Scientist: This site on a DUF4440 domain-containing protein from Alphaproteobacteria mixes greasy side chains with charged ones, so a nanobody must cover the former without burying the latter unpaired.

The target is MDDDRVWSFEESLWTADAEHYRESIDDECLMVLPTPPFVMSGAQAIEAVASTPRWSSVELTERQVARPQEGLIVVAYRARAEKDGESYEAHCTSTYRWLAHEVWRVVQHQQTPPLTSTVG

The starting nanobody is EVQLVESGGGLVQPGGSLRLSCVGSGRIDLILSVGWYRQAPGQEPEFLARISNLGNTKYADSVKGRFTISRDLAKSTVYLQMDYLKPEDTAVYYCNARLPGFGQEAWGQGTQVTVSS

Here is the predicted structure of the unmutated complex.
């Protein structure tokens, strides 16, 4: 999977619906998010997205792709997502695993919002 | 963890005014927007107003012109100014924060507003 397809796929994880998630997210994927329950499986995320309004747009910057071995793609990036005047920023990672010819799935995702003065 | 605490409720005569406060604590940097809702006994919660972390506001038609949502970022506080209060405004008022994730929210415990002569 080339870099352009990887980034289109990553963008879709922010904006796309539950049907897309079922095709893209491994059921045993581990997702780490900044709010409770903090850790979700892919199956939990697929179910949750069905009742969750998706982001209207997302901008992915500071993009990096690593291919540590055949069938494994790791990405890192900065996301800025927006919907209805709400703005959310996080630095993120995702890991893609090859399963079959032209079939890749996300097996890991993490979002890290920047630290702010409210923690001090 | 985000905690919200409402205050400013009470008993007021018809035509009077109240200002409710919603004070946030914890990871308030994660809050995407803060809204006000009210619930009378036996009713579903009613949306009133919402202010986003970019400052955009939205109001229910039922309260436009009477209620004003605002914020003081330095105090981590969102306000609901309620003017020209009517007996129909009697309810428990809750603030709500939308959070990142899949439908994640935080709710305050509520503050009672009673409009009665």
């Amino acid at each position: 999977m080339d870099d352009d397809r990887v980034w289109s796929f990553e963008e879709s994880l922010w904006t796309a619906d539950a049907e897309h998630y079922r095709e893209s997210i491994d059921d045993e994927c581990l997702m780490v998010l900044p709010t409770p329950p903090f850790v979700m499986s892919g199956a939990q995320a697929i179910e949750a997205v069905a009742s969750t309004p998706r982001w209207s747009s997302v901008e992915l910057t500071e993009r990096q792709v690593a291919r540590p071995q055949e069938g494994l793609i790791v990405v890192a990036y900065r996301a800025r997502a927006e919907k209805d005047g709400e703005s959310y920023e996080a630095h993120c990672t995702s890991t893609y695993r090859w399963l079959a010819h032209e079939v890749w799935r996300v097996v890991q995702h993490q979002q890290t919002p920047p630290l702010t003065s409210t923690v001090g | 963890e985000v905690q919200l605490v409402e205050s400013g409720g009470g008993l007021v005569q018809p035509g009077g005014s109240l200002r409710l406060s919603c004070v946030g604590s914890g990871r308030i940097d994660l809050i995407l927007s803060v809204g006000w809702y009210r619930q009378a006994p036996g009713q579903e919660p009613e949306f009133l107003a919402r202010i986003s972390n970019l400052g955009n506001t939205k109001y229910a038609d039922s309260v436009k012109g009477r209620f004003t949502i605002s914020r003081d970022l330095a105090k981590s506080t969102v306000y609901l100014q309620m003017d020209y209060l009517k007996p129909e405004d009697t309810a428990v008022y809750y603030c709500n924060a939308r959070l990142p994730g899949f439908g994640q929210e935080a709710w305050g415990q509520g503050t009672q507003v009673t409009v009665s002569s």

Colleague: Numbering runs sequentially along each chain, with no antibody scheme. Every structure and binding verdict here is computed, not measured.

Scientist: The first candidate is D29R. The binder's Asp29, in CDR1, only grazes the target's Pro114 and Thr116. In which direction does this push predicted binding?

Colleague: Sharply downward, with no reliable pose. The charge reverses and the side chain lengthens, but such faint contacts don't explain the loss.

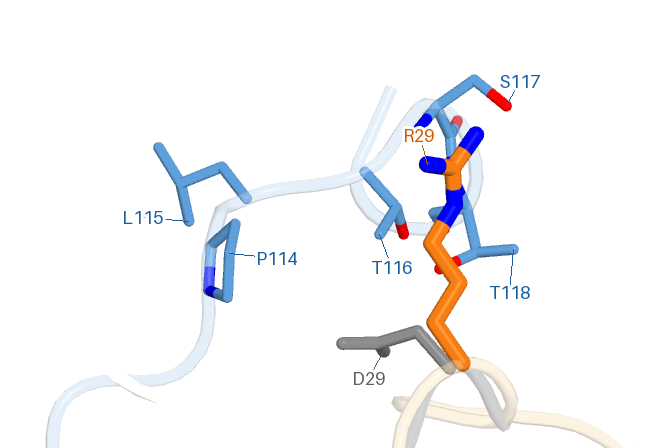
D29R on the earlier pose near target Pro114 and Thr116, with the old side chain gray, the new one orange and target residues blue. The close-ups each come from a single predicted structure, whose polar contacts are dashed; the text goes by what most predictions agree on, which may be fewer bonds.

Scientist: Ser33, also in CDR1, hydrogen-bonds to and rests against the target's Glu86. Predict how S33T shifts affinity.

Colleague: It likely drops a long way, and no convincing complex emerges. Threonine keeps the hydroxyl, so its extra methyl may crowd the site or misalign that bond.

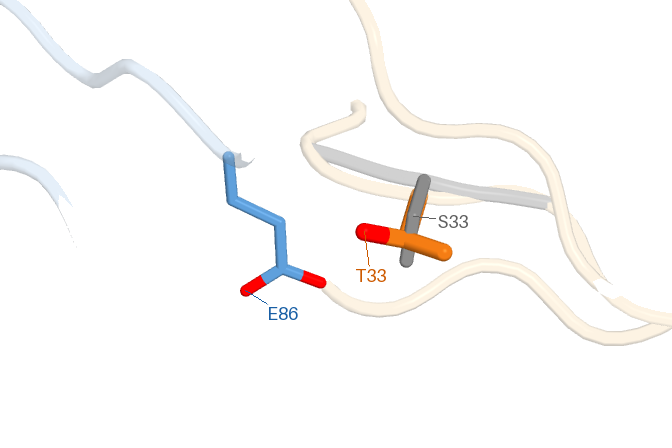
S33T overlaid on the earlier pose beside target Glu86.

Scientist: Ile28 in CDR1 has no lasting target contact. Which way does modelled binding move with I28M?

Colleague: It stays about flat, so we keep the starting design. Methionine finds no steady partner either, which probably explains the indifference. Elsewhere, the binder's Phe102 trades target Thr52 for Met31.

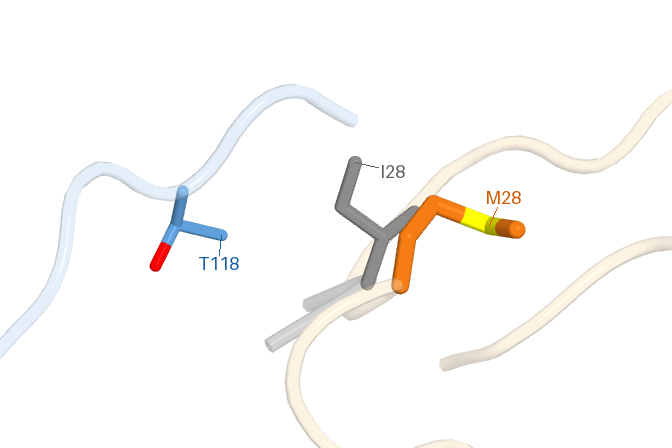
I28M, shown with target Thr118.

Scientist: The binder's Ser52, in CDR2, hydrogen-bonds to the target's Gly85 backbone and lies against Gly85 and Glu86. Does S52H weaken or strengthen the predicted association?

Colleague: It weakens it greatly, leaving no trustworthy pose. Histidine may sit awkwardly against that target loop, but the contacts don't establish a cause.

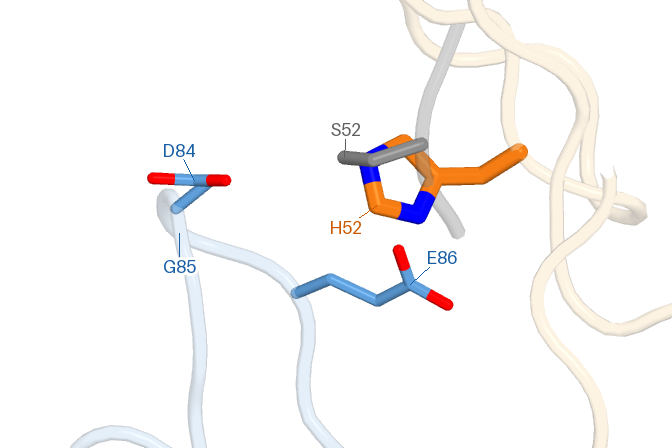
S52H beside target Asp84, Gly85 and Glu86.

Scientist: Phe102 in CDR3 nestles among the target's Tyr21, Leu33, Met40, Ala45, Ala48, Val49 and Thr52. Might F102Y be expected to bind more poorly?

Colleague: Yes, far poorer binding is expected, and the placement becomes uncertain. The pocket is largely nonpolar, so the added hydroxyl probably lacks room or a partner to replace the water it sheds.

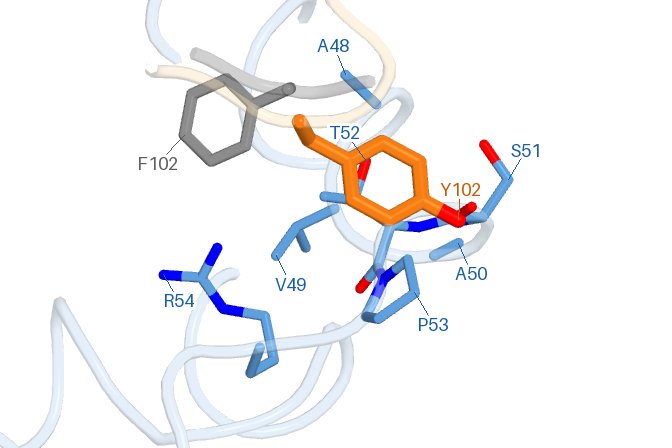
F102Y laid onto the earlier pose near target Ala48, Val49 and Thr52.

Scientist: Leu99 in CDR3 just brushes the target's Thr35. Would you expect L99A to help engagement?

Colleague: No, it is predicted to hinder it severely, with no settled pose. That light touch hardly accounts for it; perhaps leucine supports CDR3 from within the nanobody.

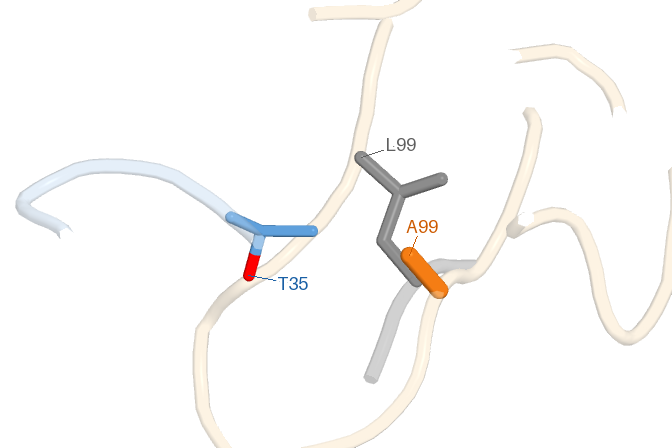
L99A on the earlier pose next to target Thr35.

Scientist: Gly103 in CDR3 makes only glancing contact with the target's Thr52. Where does G103H push computed binding?

Colleague: Steeply downward, and no dependable complex forms. Glycine allows tight approaches and backbone angles that other residues resist, and this loop may need either.

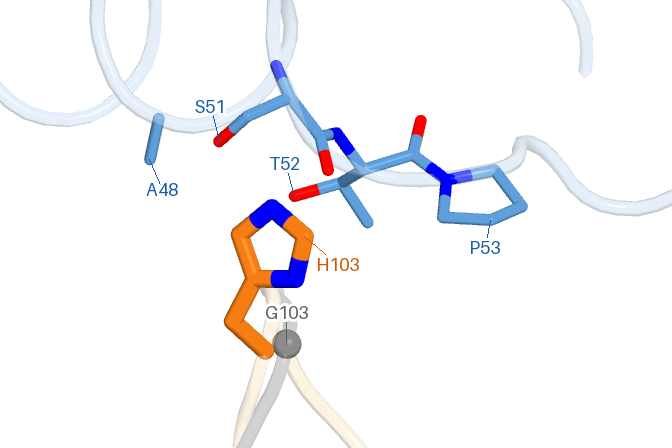
G103H overlaid on the earlier pose near target Ala48, Ser51, Thr52 and Pro53.

Scientist: G103A puts just a methyl on that same glycine by target Thr52. What shift in affinity do you predict?

Colleague: Another large drop, again without a credible pose. Since a methyl and a ring both fare badly, the position seems to need glycine itself.

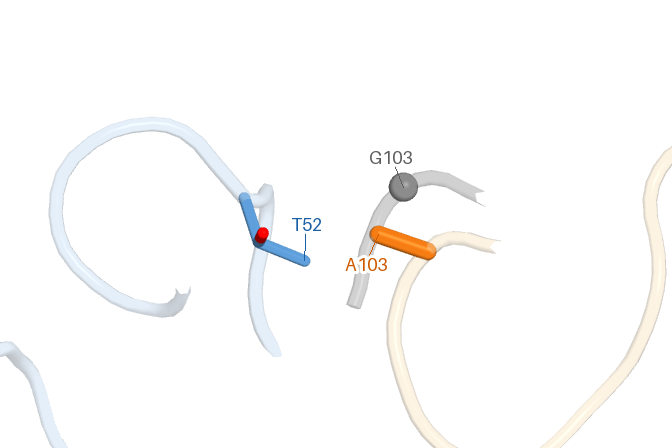
G103A on the earlier pose beside target Thr52.

Scientist: F102E replaces the ring in the target's Tyr21, Leu33 and Met40 pocket with an acid. Which direction does predicted binding move?

Colleague: Far downward, with no clear docking position. Burying a charge while giving up aromatic packing is costly. Together with tyrosine, this suggests the pocket wants a nonpolar occupant.

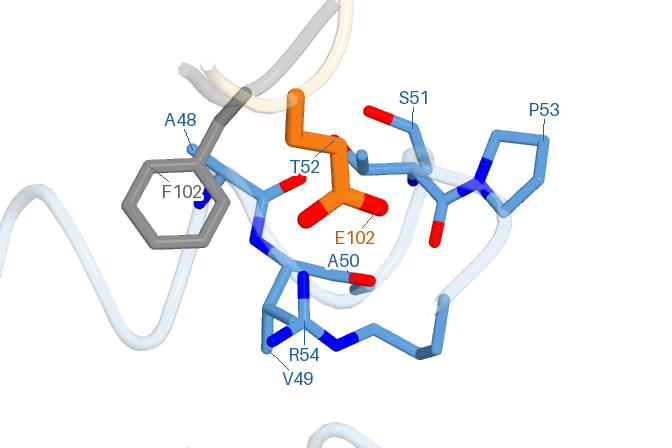
F102E superimposed on the earlier pose near target Ala48, Val49 and Thr52.

Scientist: S52Y returns to the serine that touches target Gly85 and Glu86. Does it weaken or strengthen the modelled association?

Colleague: Neither, really, so the starting design stays. Tyrosine still lies against both residues but hydrogen-bonds to the target's Asp84 backbone instead. The pose shifts: binder Leu30 leaves Pro34 and Pro113 for Pro36 and Phe38, and binder Arg98 replaces Leu32 against target Trp55. These trades may cancel out, and bulk alone cannot explain histidine's result.

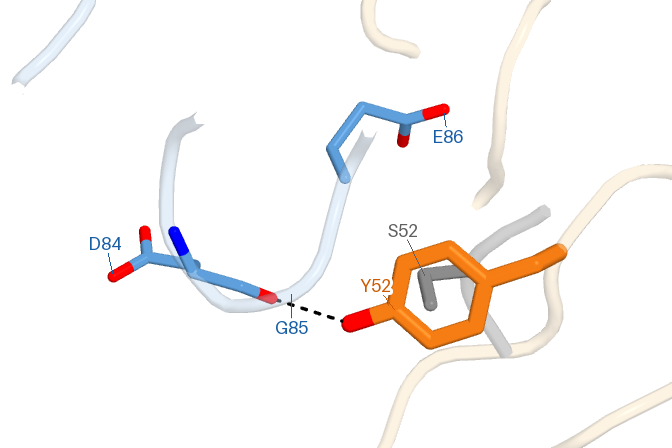
S52Y with target Asp84, Gly85 and Glu86.

Scientist: S52D puts an acid in place of that serine, by the same Gly85 and Glu86. Might it be expected to bind more poorly?

Colleague: No, it is predicted to bind better, and it becomes the current lead. Asp52 has no steady target contact, and the pose shifts. Binder Arg98 gains a salt bridge to target Asp84 and packs against Lys83. Binder Leu30 gains Phe38 while losing Pro34 and Pro113, and Leu32 leaves Trp55. Repulsion from the acidic target loop may nudge the nanobody into a better arrangement.

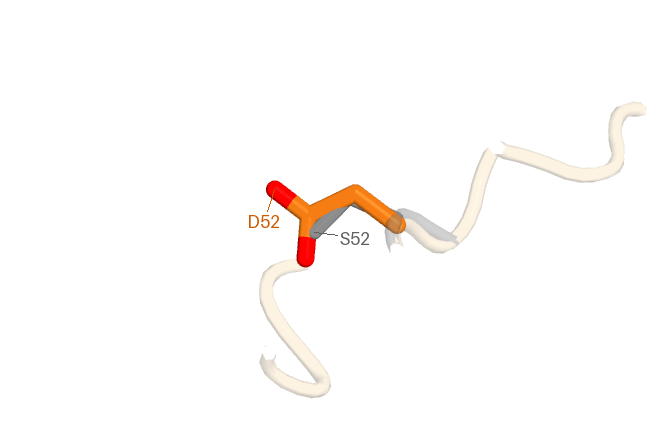
S52D, with the old binder laid onto the new pose and no target residue near enough to draw.

Scientist: In the current lead, Gly101 in CDR3 hydrogen-bonds through its backbone to target Trp55. Would you expect G101M to help engagement?

Colleague: No, it should hinder it badly, and the predicted pose is unreliable. A side chain here may crowd the target or distort the loop next to Phe102.

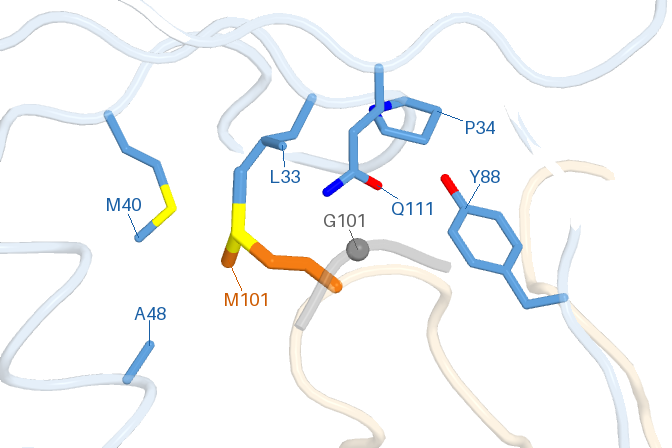
G101M among target Leu33, Pro34, Met40, Tyr88 and Gln111.

Scientist: Pro100 in CDR3 rests on the target's Pro34, Thr35 and Tyr88. In which direction does P100A push predicted binding?

Colleague: Strongly downward. Alanine still touches Pro34 and Tyr88 but loses Thr35. Proline's ring probably both fills that space and holds the loop in shape.

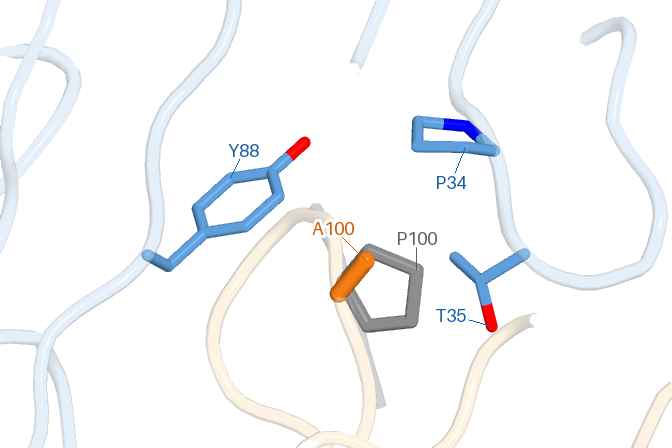
P100A against target Pro34, Thr35 and Tyr88.

Scientist: G101W places a large aromatic on the glycine bonded to target Trp55. Predict the shift in affinity.

Colleague: It likely falls steeply, with no well-defined complex. As with methionine, extra greasy surface seems useless where there may be no room for it.

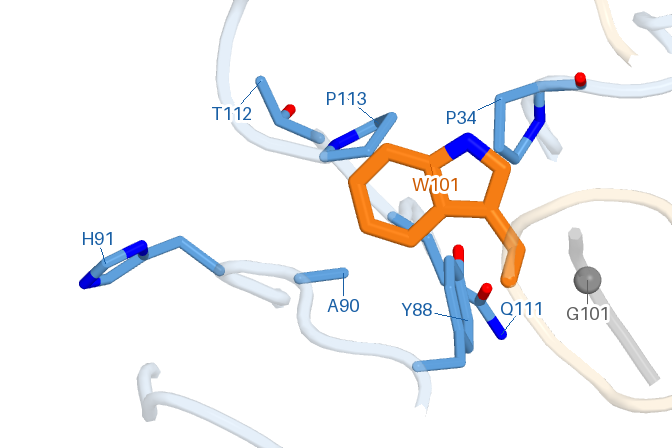
G101W on the earlier pose near target Pro34, Tyr88, Gln111 and Pro113.

Scientist: Leu30 in CDR1 now leans on the target's Pro36 and Phe38. Which way does computed binding move with L30K?

Colleague: A long way down, and no pose is convincing. Those nonpolar rings suit leucine and presumably offer lysine's charge little compensation for leaving water.

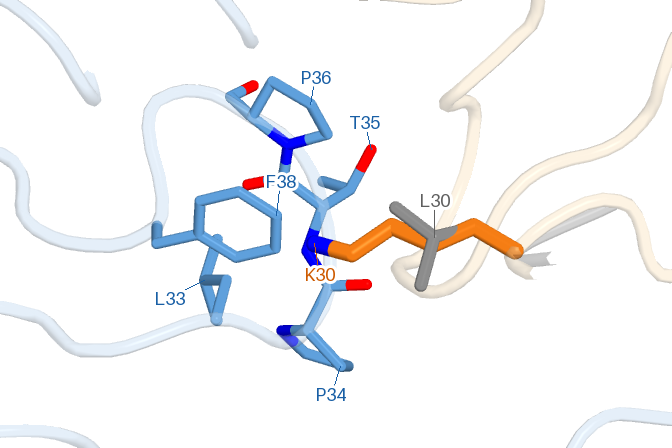
L30K overlaid on the earlier pose near target Pro36 and Phe38.

Scientist: G101D tries a short, charged side chain at the glycine that bonds to target Trp55. Does it weaken or strengthen the predicted association?

Colleague: It weakens it drastically, without a dependable pose. Flexible, aromatic and acidic replacements all suffer, suggesting that the trouble is losing glycine's compactness or backbone freedom.

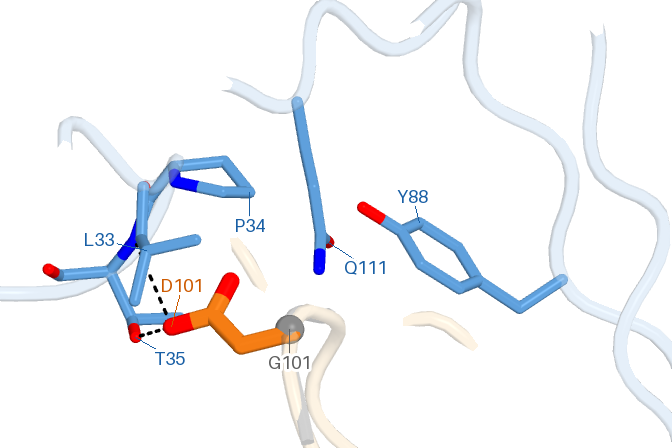
G101D near target Leu33, Pro34, Thr35, Tyr88 and Gln111.

Scientist: Leu54 in CDR2 originally touched target Gly85 and Ser87, but has no stable contact in the current lead. Might L54G be expected to bind more poorly?

Colleague: No, better binding is expected, and this candidate becomes the current lead, retaining S52D. Glycine makes no steady contact either, so contacts don't explain the gain. It may simply ease the CDR2 turn.

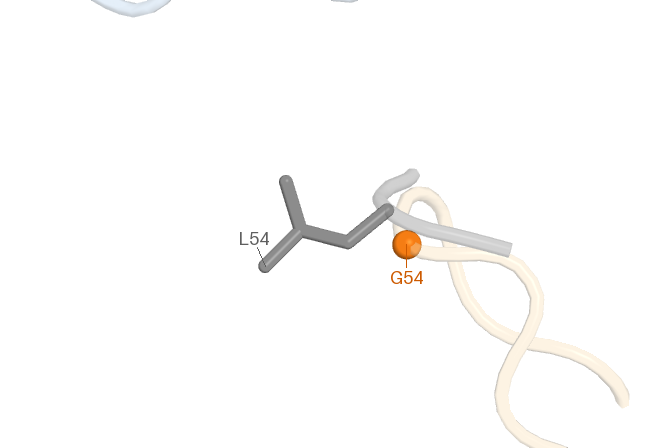
L54G, with no target residue close enough to show.

Scientist: Glu105 in CDR3 forms a salt bridge with the target's Lys83. Would you expect E105H to help engagement?

Colleague: No, it is predicted to hinder it, so the current lead stands. Histidine has no steady target contact. Binder Arg98 loses its bond to the Lys83 backbone and Gly101 its bond to Gln111, though Phe102 gains packing on Arg54. Glutamate probably offsets Lys83's positive charge, letting Arg98 sit nearby.

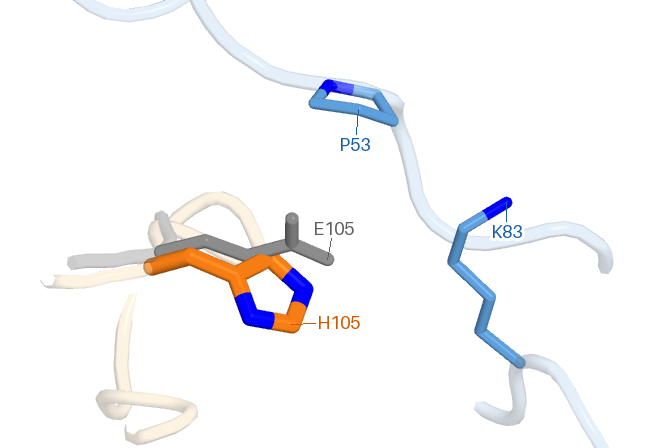
E105H near target Pro53 and Lys83.

Scientist: Which design comes out best overall?

Colleague: S52D+L54G. It is predicted to bind far better than the start, though its modelled interface carries only moderate confidence.

Its sequence is EVQLVESGGGLVQPGGSLRLSCVGSGRIDLILSVGWYRQAPGQEPEFLARIDNGGNTKYADSVKGRFTISRDLAKSTVYLQMDYLKPEDTAVYYCNARLPGFGQEAWGQGTQVTVSS

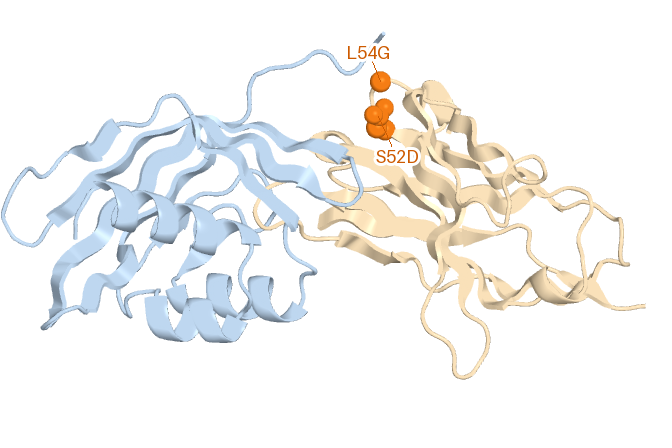
The whole final complex, with the target pale blue, the binder pale orange and the changed positions as orange spheres.

Scientist: So what does this target want from a binder?

Colleague: The predictions favor an interface carried mainly by CDR3. Phe102 fills the nonpolar pocket lined by target Tyr21, Met31, Leu33, Met40, Ala45, Ala48 and Val49. Glycines at 101 and 103 flank it, bonding through their backbones to the target, while Pro100 covers Pro34 and Tyr88 and Leu99 rests on Thr35. Complementary charges complete the loop: Arg98, itself never varied, pairs with target Asp84 and Glu86, and Glu105 with Lys83.

In CDR1, they favor nonpolar Leu30 against target Pro36 and Phe38, and small Ser33 bonding to Glu86. In CDR2, they favor Asp52 and Gly54, which seem to act indirectly. They argue against polar groups at 102, side chains at 101 or 103, trimming Leu99 or Pro100, positive charge at 29 or 30, threonine at 33, and histidine at 52 or 105.